How can a small protein cover exposed hydrophobic side chains while also satisfying the charges and backbone groups around them? This site on a Drosophila MD-2-related lipid-recognition domain-containing protein poses that problem for a 69-residue minibinder. All structures and binding outcomes here are computed, with no experimental measurement behind them.

Target sequence: MKWAIVLIVAQVVHHIAGEQAYVVSNEQLEPFEGDSETLVIFDNLKTIGRERAINGSFSFLGDMNNDDFKVSVELYSSPNNDGDFKRMVFDVPQTSICECFKKFYVQFVQPSVSDGETTNFPLVGEDTCPIPQGEYYIKSVLFNTQDWPEQVPRGMVKAIITFFTGGKNVGGFIMVVKIEDRQN

Starting binder: PIRLRIYKVEDSDEGDVPAAFEILYRLLEEAPDFEIEDEDMEIAEERYMGDEDYREEFLDFRRRYYASQ

Predicted structure:
């Protein structure tokens, strides 16, 4: 019997007061256009300051509903911080957009923002669909990792988030973060 | 339904396998319409059934997944 379950339990106990054993910092945020048409625009999101907080705005050019839009998330890791990225074993293949927001955005991203203070992006819940067309601001946001997995690989992690309509890429962004052991 | 995959990657960084199972177990508990396509489950079976380090955890996950369907 592997001791993986015992290791997971020990890591959960280490989470006293909601701090992870690691810290995350933003390394890169790069938008991309769709193959023929771009319906999601991330060109005005950037990192700012010494903390490299996410700041700016993004736009949805249509109402983001499950019938018309899907999202995929591809994950890569570079454990030696050398830019040699290998595919991680987990990904999210094209998923109806409101389901993707309910299952992943709510858990891993929404804790990092405050409605009406750091963002005007809607507070996503069970009845939030569609997400309206519009421009949404992000005001100096750092990731809150309290609900991220406990045992994440250290080094660089690249996430490629791609939006689709009718099976066609309509834009997205690449996010690279650095994950390091917490120092006290 | 949400589709999820666990890739078979010959040169993978196995450091993310614990995080992947943690996410999968959360989805079983919190996402009642969560589904894995048969083809994706077959790929996971090929990766993990012969893996001495992860086989038992994968079998436990698969058992719970089908019991929830």
């Amino acid at each position: 019997m592997k001791w993986a379950i015992v290791l997971i339990v020990a890591q959960v106990v280490h989470h006293i007061a909601g701090e992870q054993a690691y810290v995350v910092s933003n390394e890169q945020l790069e938008p991309f256009e769709g193959d023929s048409e771009t319906l999601v625009i991330f060109d005005n999101l950037k990192t700012i300051g010494r903390e490299r907080a996410i700041n700016g705005s993004f736009s949805f050019l249509g109402d983001m509903n499950n019938d018309d839009f899907k999202v995929s998330v591809e994950l890569y890791s570079s454990p030696n911080n050398d830019g040699d990225f290998k595919r991680m074993v987990f990904d999210v293949p094209q998923t109806s957009i409101c389901e993707c927001f309910k299952k992943f955005y709510v858990q891993f991203v929404q804790p990092s923002v405050s409605d009406g203070e750091t963002t005007n992006f809607p507070l996503v819940g069970e009845d939030t669909c569609p997400i309206p067309q519009g421009e949404y601001y992000i005001k100096s946001v750092l990731f809150n990792t309290q609900d991220w997995p406990e045992q994440v690989p250290r080094g660089m992690v690249k996430a490629i988030i791609t939006f689709f309509t009718g099976g066609k890429n309509v834009g997205g962004f690449i996010m690279v973060v650095k994950i390091e052991d917490r120092q006290n | 339904p949400i589709r999820l995959r666990i890739y078979k990657v010959e040169d993978s960084d196995e450091g993310d396998v614990p995080a992947a199972f943690e996410i999968l177990y959360r989805l079983l508990e919190e996402a009642p319409d969560f589904e894995i396509e048969d083809e994706d489950m077959e790929i996971a079976e090929e990766r993990y059934m012969g893996d001495e380090d992860y086989r038992e955890e994968f079998l436990d996950f698969r058992r719970r997944y089908y019991a929830s369907q």

The binder's opening loop runs along target residues R87 to P93, and its first helix lies across F90 and P149. Residues numbered above 69 belong to the target; all others named here are the binder's. Each candidate is built on and compared with the reference, the best design so far.

## Candidate 1

For predicted binding, is E30L an upgrade or a downgrade? A downgrade, so the starting design remains the reference. E30, in the first helix, only grazes target Q107. The leucine variant cannot be placed reliably, and so marginal a contact does not explain why.

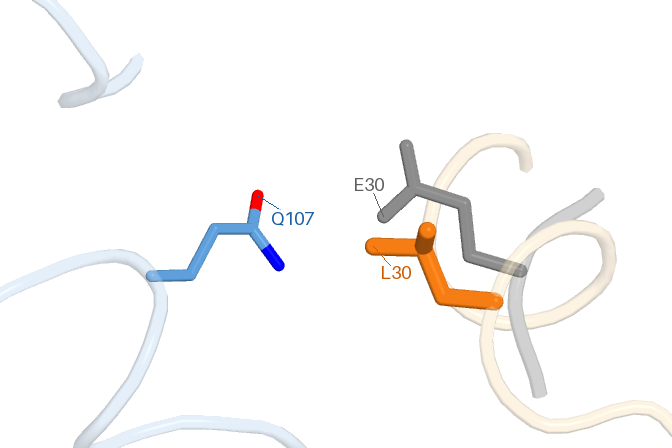
E30L overlaid on the earlier pose, with the old side chain gray, the new one orange and target Q107 blue. Dashes in these pictures mark polar contacts in a single prediction; the text follows the consensus of the predictions, so the two can differ.

## Candidate 2

What's the binding verdict on L4M with E22R? Unfavorable: weaker predicted binding, and neither is kept. Loop residue L4 rests on target F90, while helix residue E22 meets P149 and hydrogen-bonds to the E150 backbone. Arginine may forfeit that bond, but the variant has no dependable pose and either substitution could be responsible.

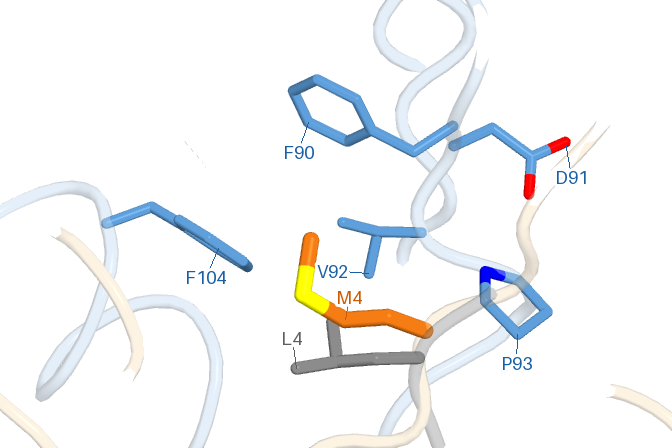
L4M beside target F90, V92 and F104.

## Candidate 3

Is complex formation favored or disfavored by S12A? Favored in the prediction, making this the reference. This loop position trades a faint touch on target R87 for one on V89. Elsewhere, L4 gains F104, V9 gains V89 and D11 makes a backbone hydrogen bond to K86, while D16 loses P153. The benefit may come indirectly, from the loop settling differently.

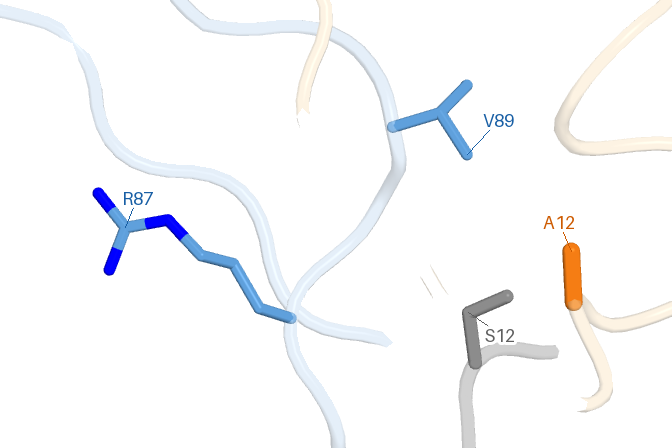
S12A near target R87 and V89.

## Candidate 4

Is R26Y an upgrade or a downgrade for modelled binding? A large downgrade, and the reference stands. From the helix, R26 hydrogen-bonds to target Q107 and the D147 backbone. The tyrosine variant has no reliable pose, suggesting that this reference depends on arginine's long reach and hydrogen-bond donors.

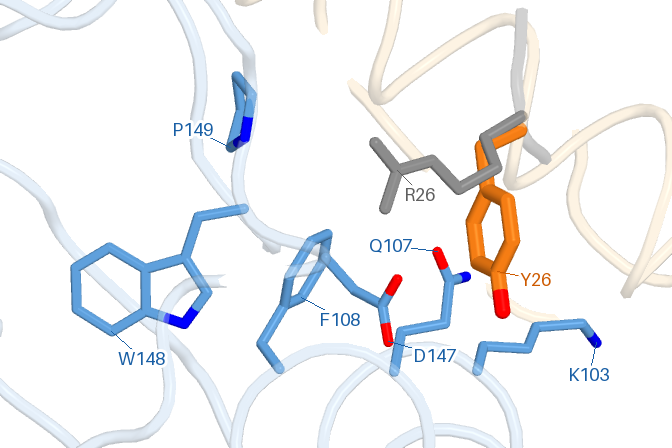
R26Y overlaid on the earlier pose, near target K103, Q107 and D147.

## Candidate 5

What's the verdict on A20Y? Unfavorable: binding is predicted to weaken, so alanine stays. Either side chain at this helix position lies against target F90, but with tyrosine, L4 loses F90 and F104, and D11 loses its bond to K86. The ring probably crowds the neighboring loop.

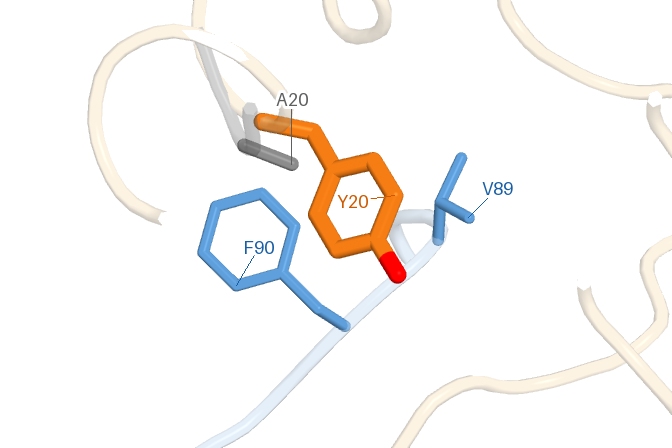
A20Y beside target V89 and F90.

## Candidate 6

Does E22W favor or disfavor the complex? It strongly disfavors the modelled complex and is dropped. E22 contacts target P149 and bonds to the E150 backbone, whereas the tryptophan variant finds no convincing placement. A bulky ring plausibly cannot replace a carboxylate as a hydrogen-bond acceptor.

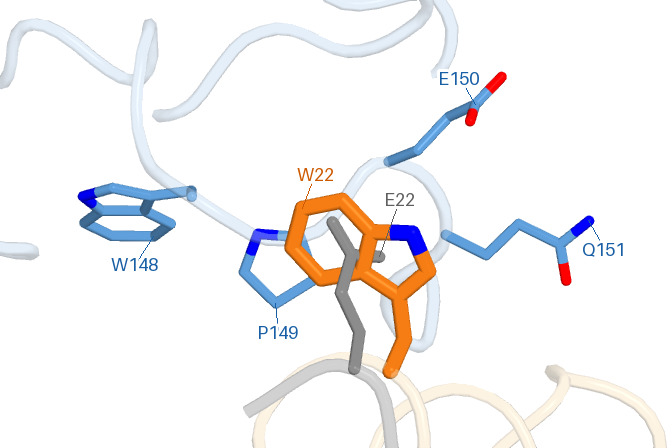
E22W beside target W148, P149 and E150.

## Candidate 7

For predicted binding, is A31L a step up or down? A long step down, leaving the reference unchanged. A31 sits just past the helix, against target K103. There may be too little room for leucine's branched chain, though no trustworthy pose is available to show it.

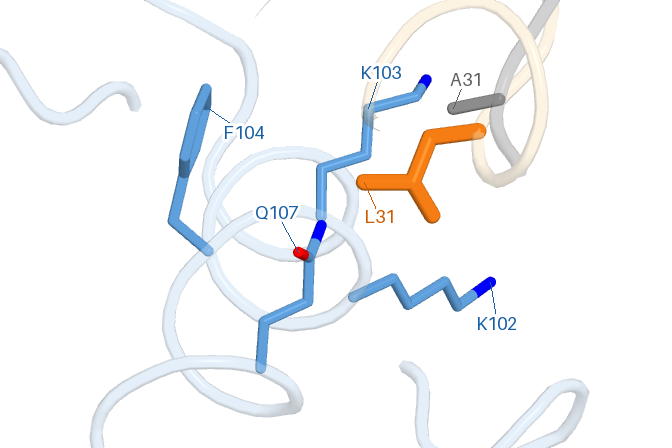
A31L overlaid on the earlier pose, near target K103, F104 and Q107.

## Candidate 8

What's the binding verdict on A19S with A31S? Unfavorable: weaker computed binding, so both alanines remain. Helix position 19 loses its packing against target P149, and position 31 exchanges K103 packing for a hydrogen bond to Q107. The binder shifts, with I23 reaching P153 and L4 leaving V92 and F104. Hydroxyls may suit these packing sites poorly, but their separate effects are unknown.

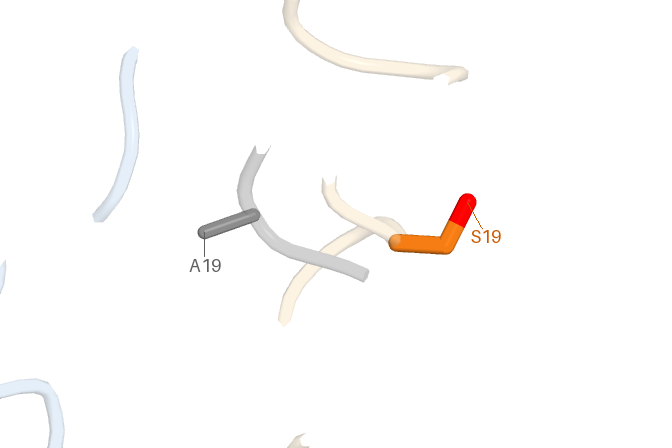
A19S with the old binder overlaid on the new pose and no target residue close enough to draw.

## Candidate 9

Is complex formation favored or disfavored by E14R with E30V? Disfavored in the prediction, and the pair is set aside. In the helix, position 14 loses its glancing contact with target V152 and P153, while V30 settles against Q107 and F108. Meanwhile L4 loses F90 and F104, and D11 its K86 bond, which may outweigh valine's added packing.

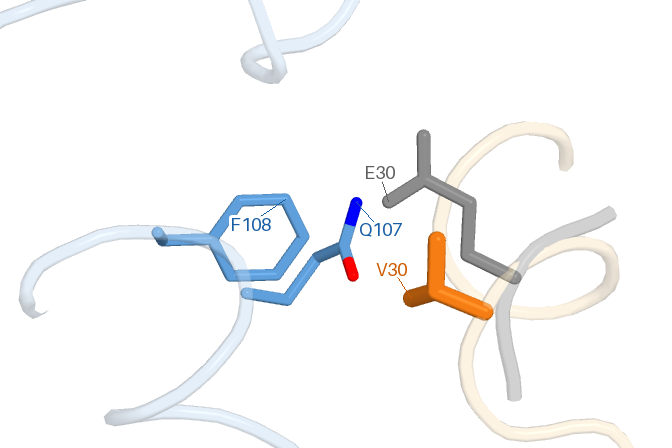
E30V near target Q107 and F108, with the old binder overlaid on the new pose.

## Candidate 10

Is L4A with P18A an upgrade or a downgrade? A predicted upgrade, and both join S12A in the reference. A4 keeps target F90 but gives up V92 and F104; A18 meets Q151 as proline did. D13 moves from S77 and P79 to P153. Alanine generally suits a helix better than proline, but the contacts offer no clear explanation and neither substitution is tested alone.

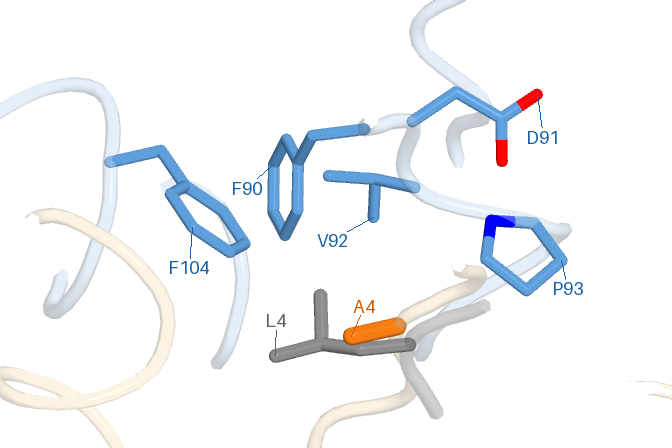
L4A beside target F90, V92 and F104.

## Candidate 11

What's the verdict on L27A? Very unfavorable: much weaker predicted binding, so leucine stays. From the helix, L27 bridges target F90 and F104. Alanine makes no lasting target contact, and A20 also loses F90. A methyl group appears too short to fill the space by these rings.

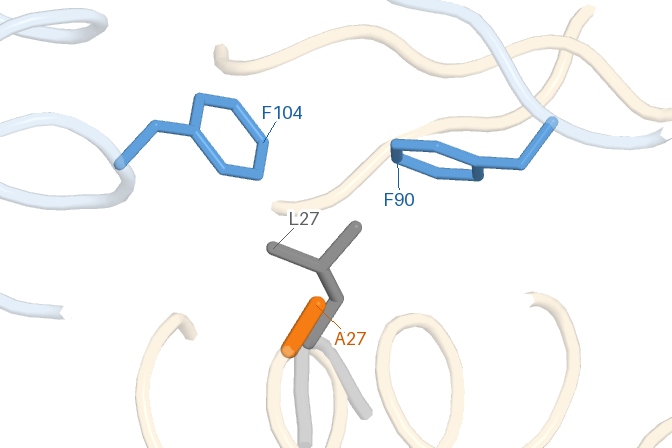
L27A beside target F90 and F104.

## Candidate 12

Does D16Q favor or disfavor complex formation? It strongly disfavors it in the model and is discarded. Glutamine preserves this helix position's packing with target M88, V89 and P153, and its bond to the V89 backbone. However, the binder's loop loses hydrogen bonds from Y7 to R87 and D11 to K86, plus D13's contact with P153. Aspartate's charge or shorter length may help organize that loop.

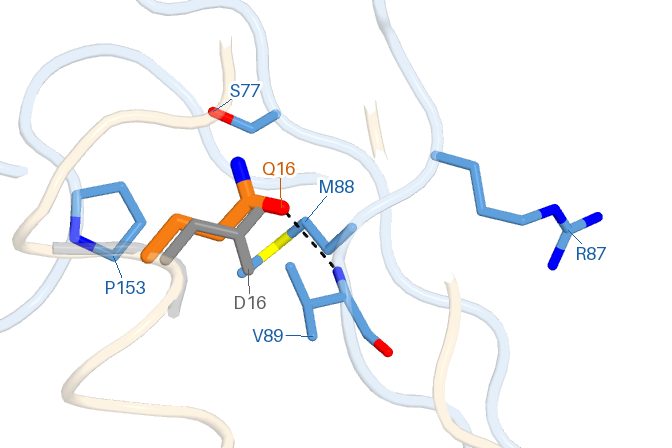
D16Q among target R87, M88, V89 and P153.

## Candidate 13

For computed binding, is I2Y with G15Y an upgrade or a downgrade? A downgrade, and neither carries forward. In the loop, Y2 retains target E99 and K103 but loses F104. In the helix, Y15 lies along Q151 to R154, a stretch glycine hardly reaches, while D13 loses P153. The added coverage seemingly fails to repay those losses, though either tyrosine could be the cause.

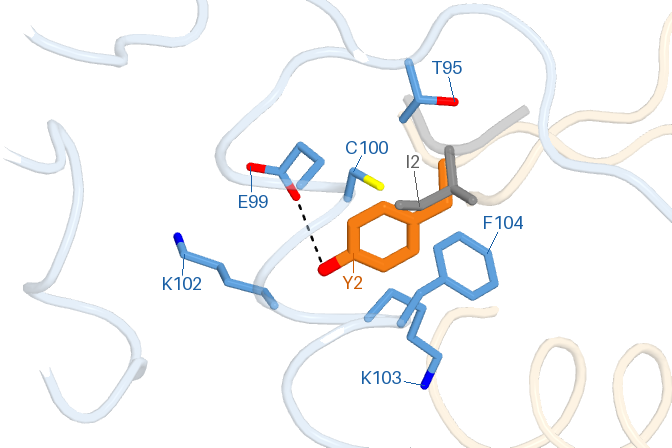
I2Y beside target E99, K103 and F104.

## Candidate 14

What's the binding verdict on L27E? Very unfavorable: far weaker expected binding, and the reference holds. Leucine nestles against target F90 and F104, while glutamate yields no credible pose. Burying a charge there is probably costly, and together with L27A this points to a need for nonpolar bulk.

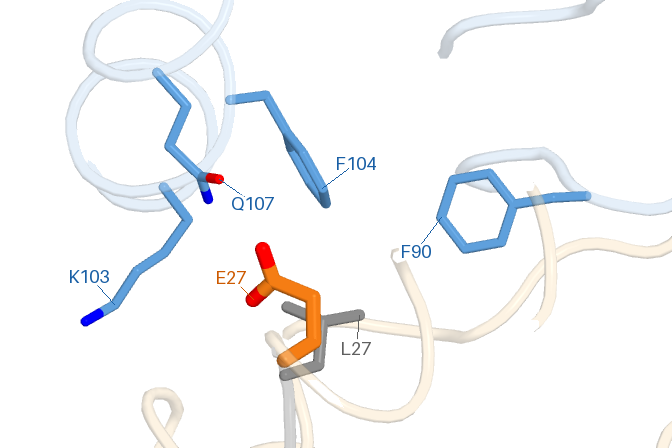
L27E overlaid on the earlier pose, near target F90 and F104.

## Candidate 15

Is the complex favored or disfavored by R26Y on the present reference? Favored in the prediction, so Y26 is kept. Arginine's bonds to target Q107 and D147 give way to packing against K103 and Q107 and a hydrogen bond to the K103 backbone. I23 loses F108, and R5 no longer sits near the like-charged R87. This differs from candidate 4 only by L4A and P18A, which may let the binder accommodate the ring.

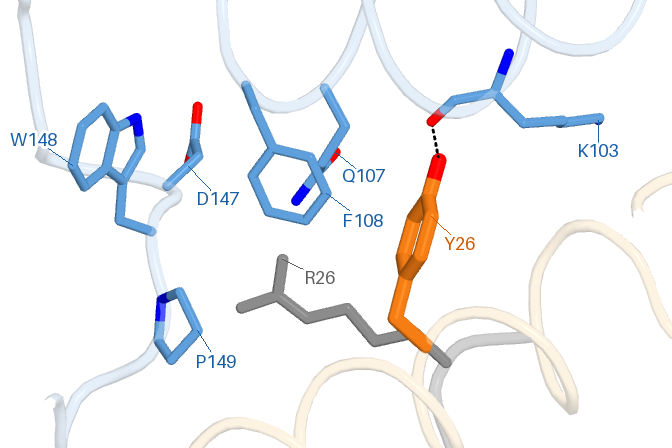
R26Y among target K103, Q107 and D147.

## Candidate 16

For predicted binding, is Y7H with F21L an upgrade or a downgrade? An upgrade, and both enter the reference. In the loop, H7 keeps backbone pairing with target V89, packing against R87 and D91, and a hydrogen bond to D91, but loses the R87 bond and V89 packing. Helix position 21 has no consistent target contact before or after. R5 also loses its salt bridge to D91, so the contacts leave this joint gain unexplained.

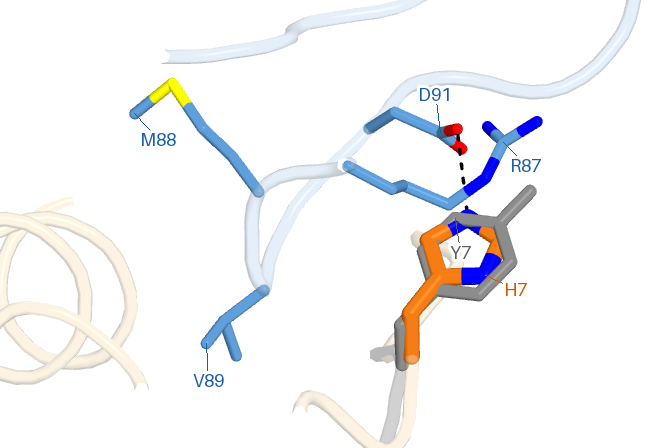
Y7H beside target R87, V89 and D91.

## What the predictions favor

Candidate 16 is the best overall, with far better predicted binding than the start. It carries L4A, Y7H, S12A, P18A, F21L and R26Y.

Final binder: PIRARIHKVEDADEGDVAAALEILYYLLEEAPDFEIEDEDMEIAEERYMGDEDYREEFLDFRRRYYASQ

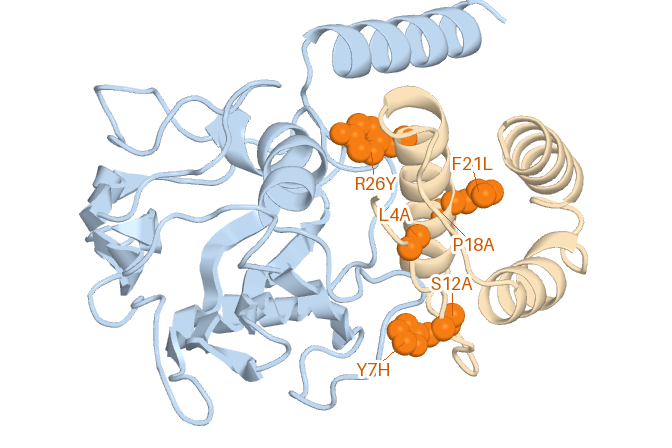
The final complex, with the target pale blue, the binder pale orange and side chains that differ from the start as orange spheres.

The predictions favor a nonpolar center, with binder I23, L24 and L27 covering target F90 and L27 also reaching F104. Hydrogen bonds surround it: R5 and H7 pair with the backbone of target D91 and V89, while the acidic D16 and E22 engage the backbone of V89 and E150. Alanine is preferred at 12, 20 and 31 and, on evidence from paired substitutions only, at 4, 18 and 19. Tyrosine at 26 suits target K103 and Q107, but is favored only with A4 and A18 present.

The predictions argue against shrinking or charging L27, adding bulk at 20 or 31, and replacing the carboxylates at 16 and 22. They also give no support to a hydrophobic residue at 30, or to extra packing at the rim that costs the opening loop its contacts.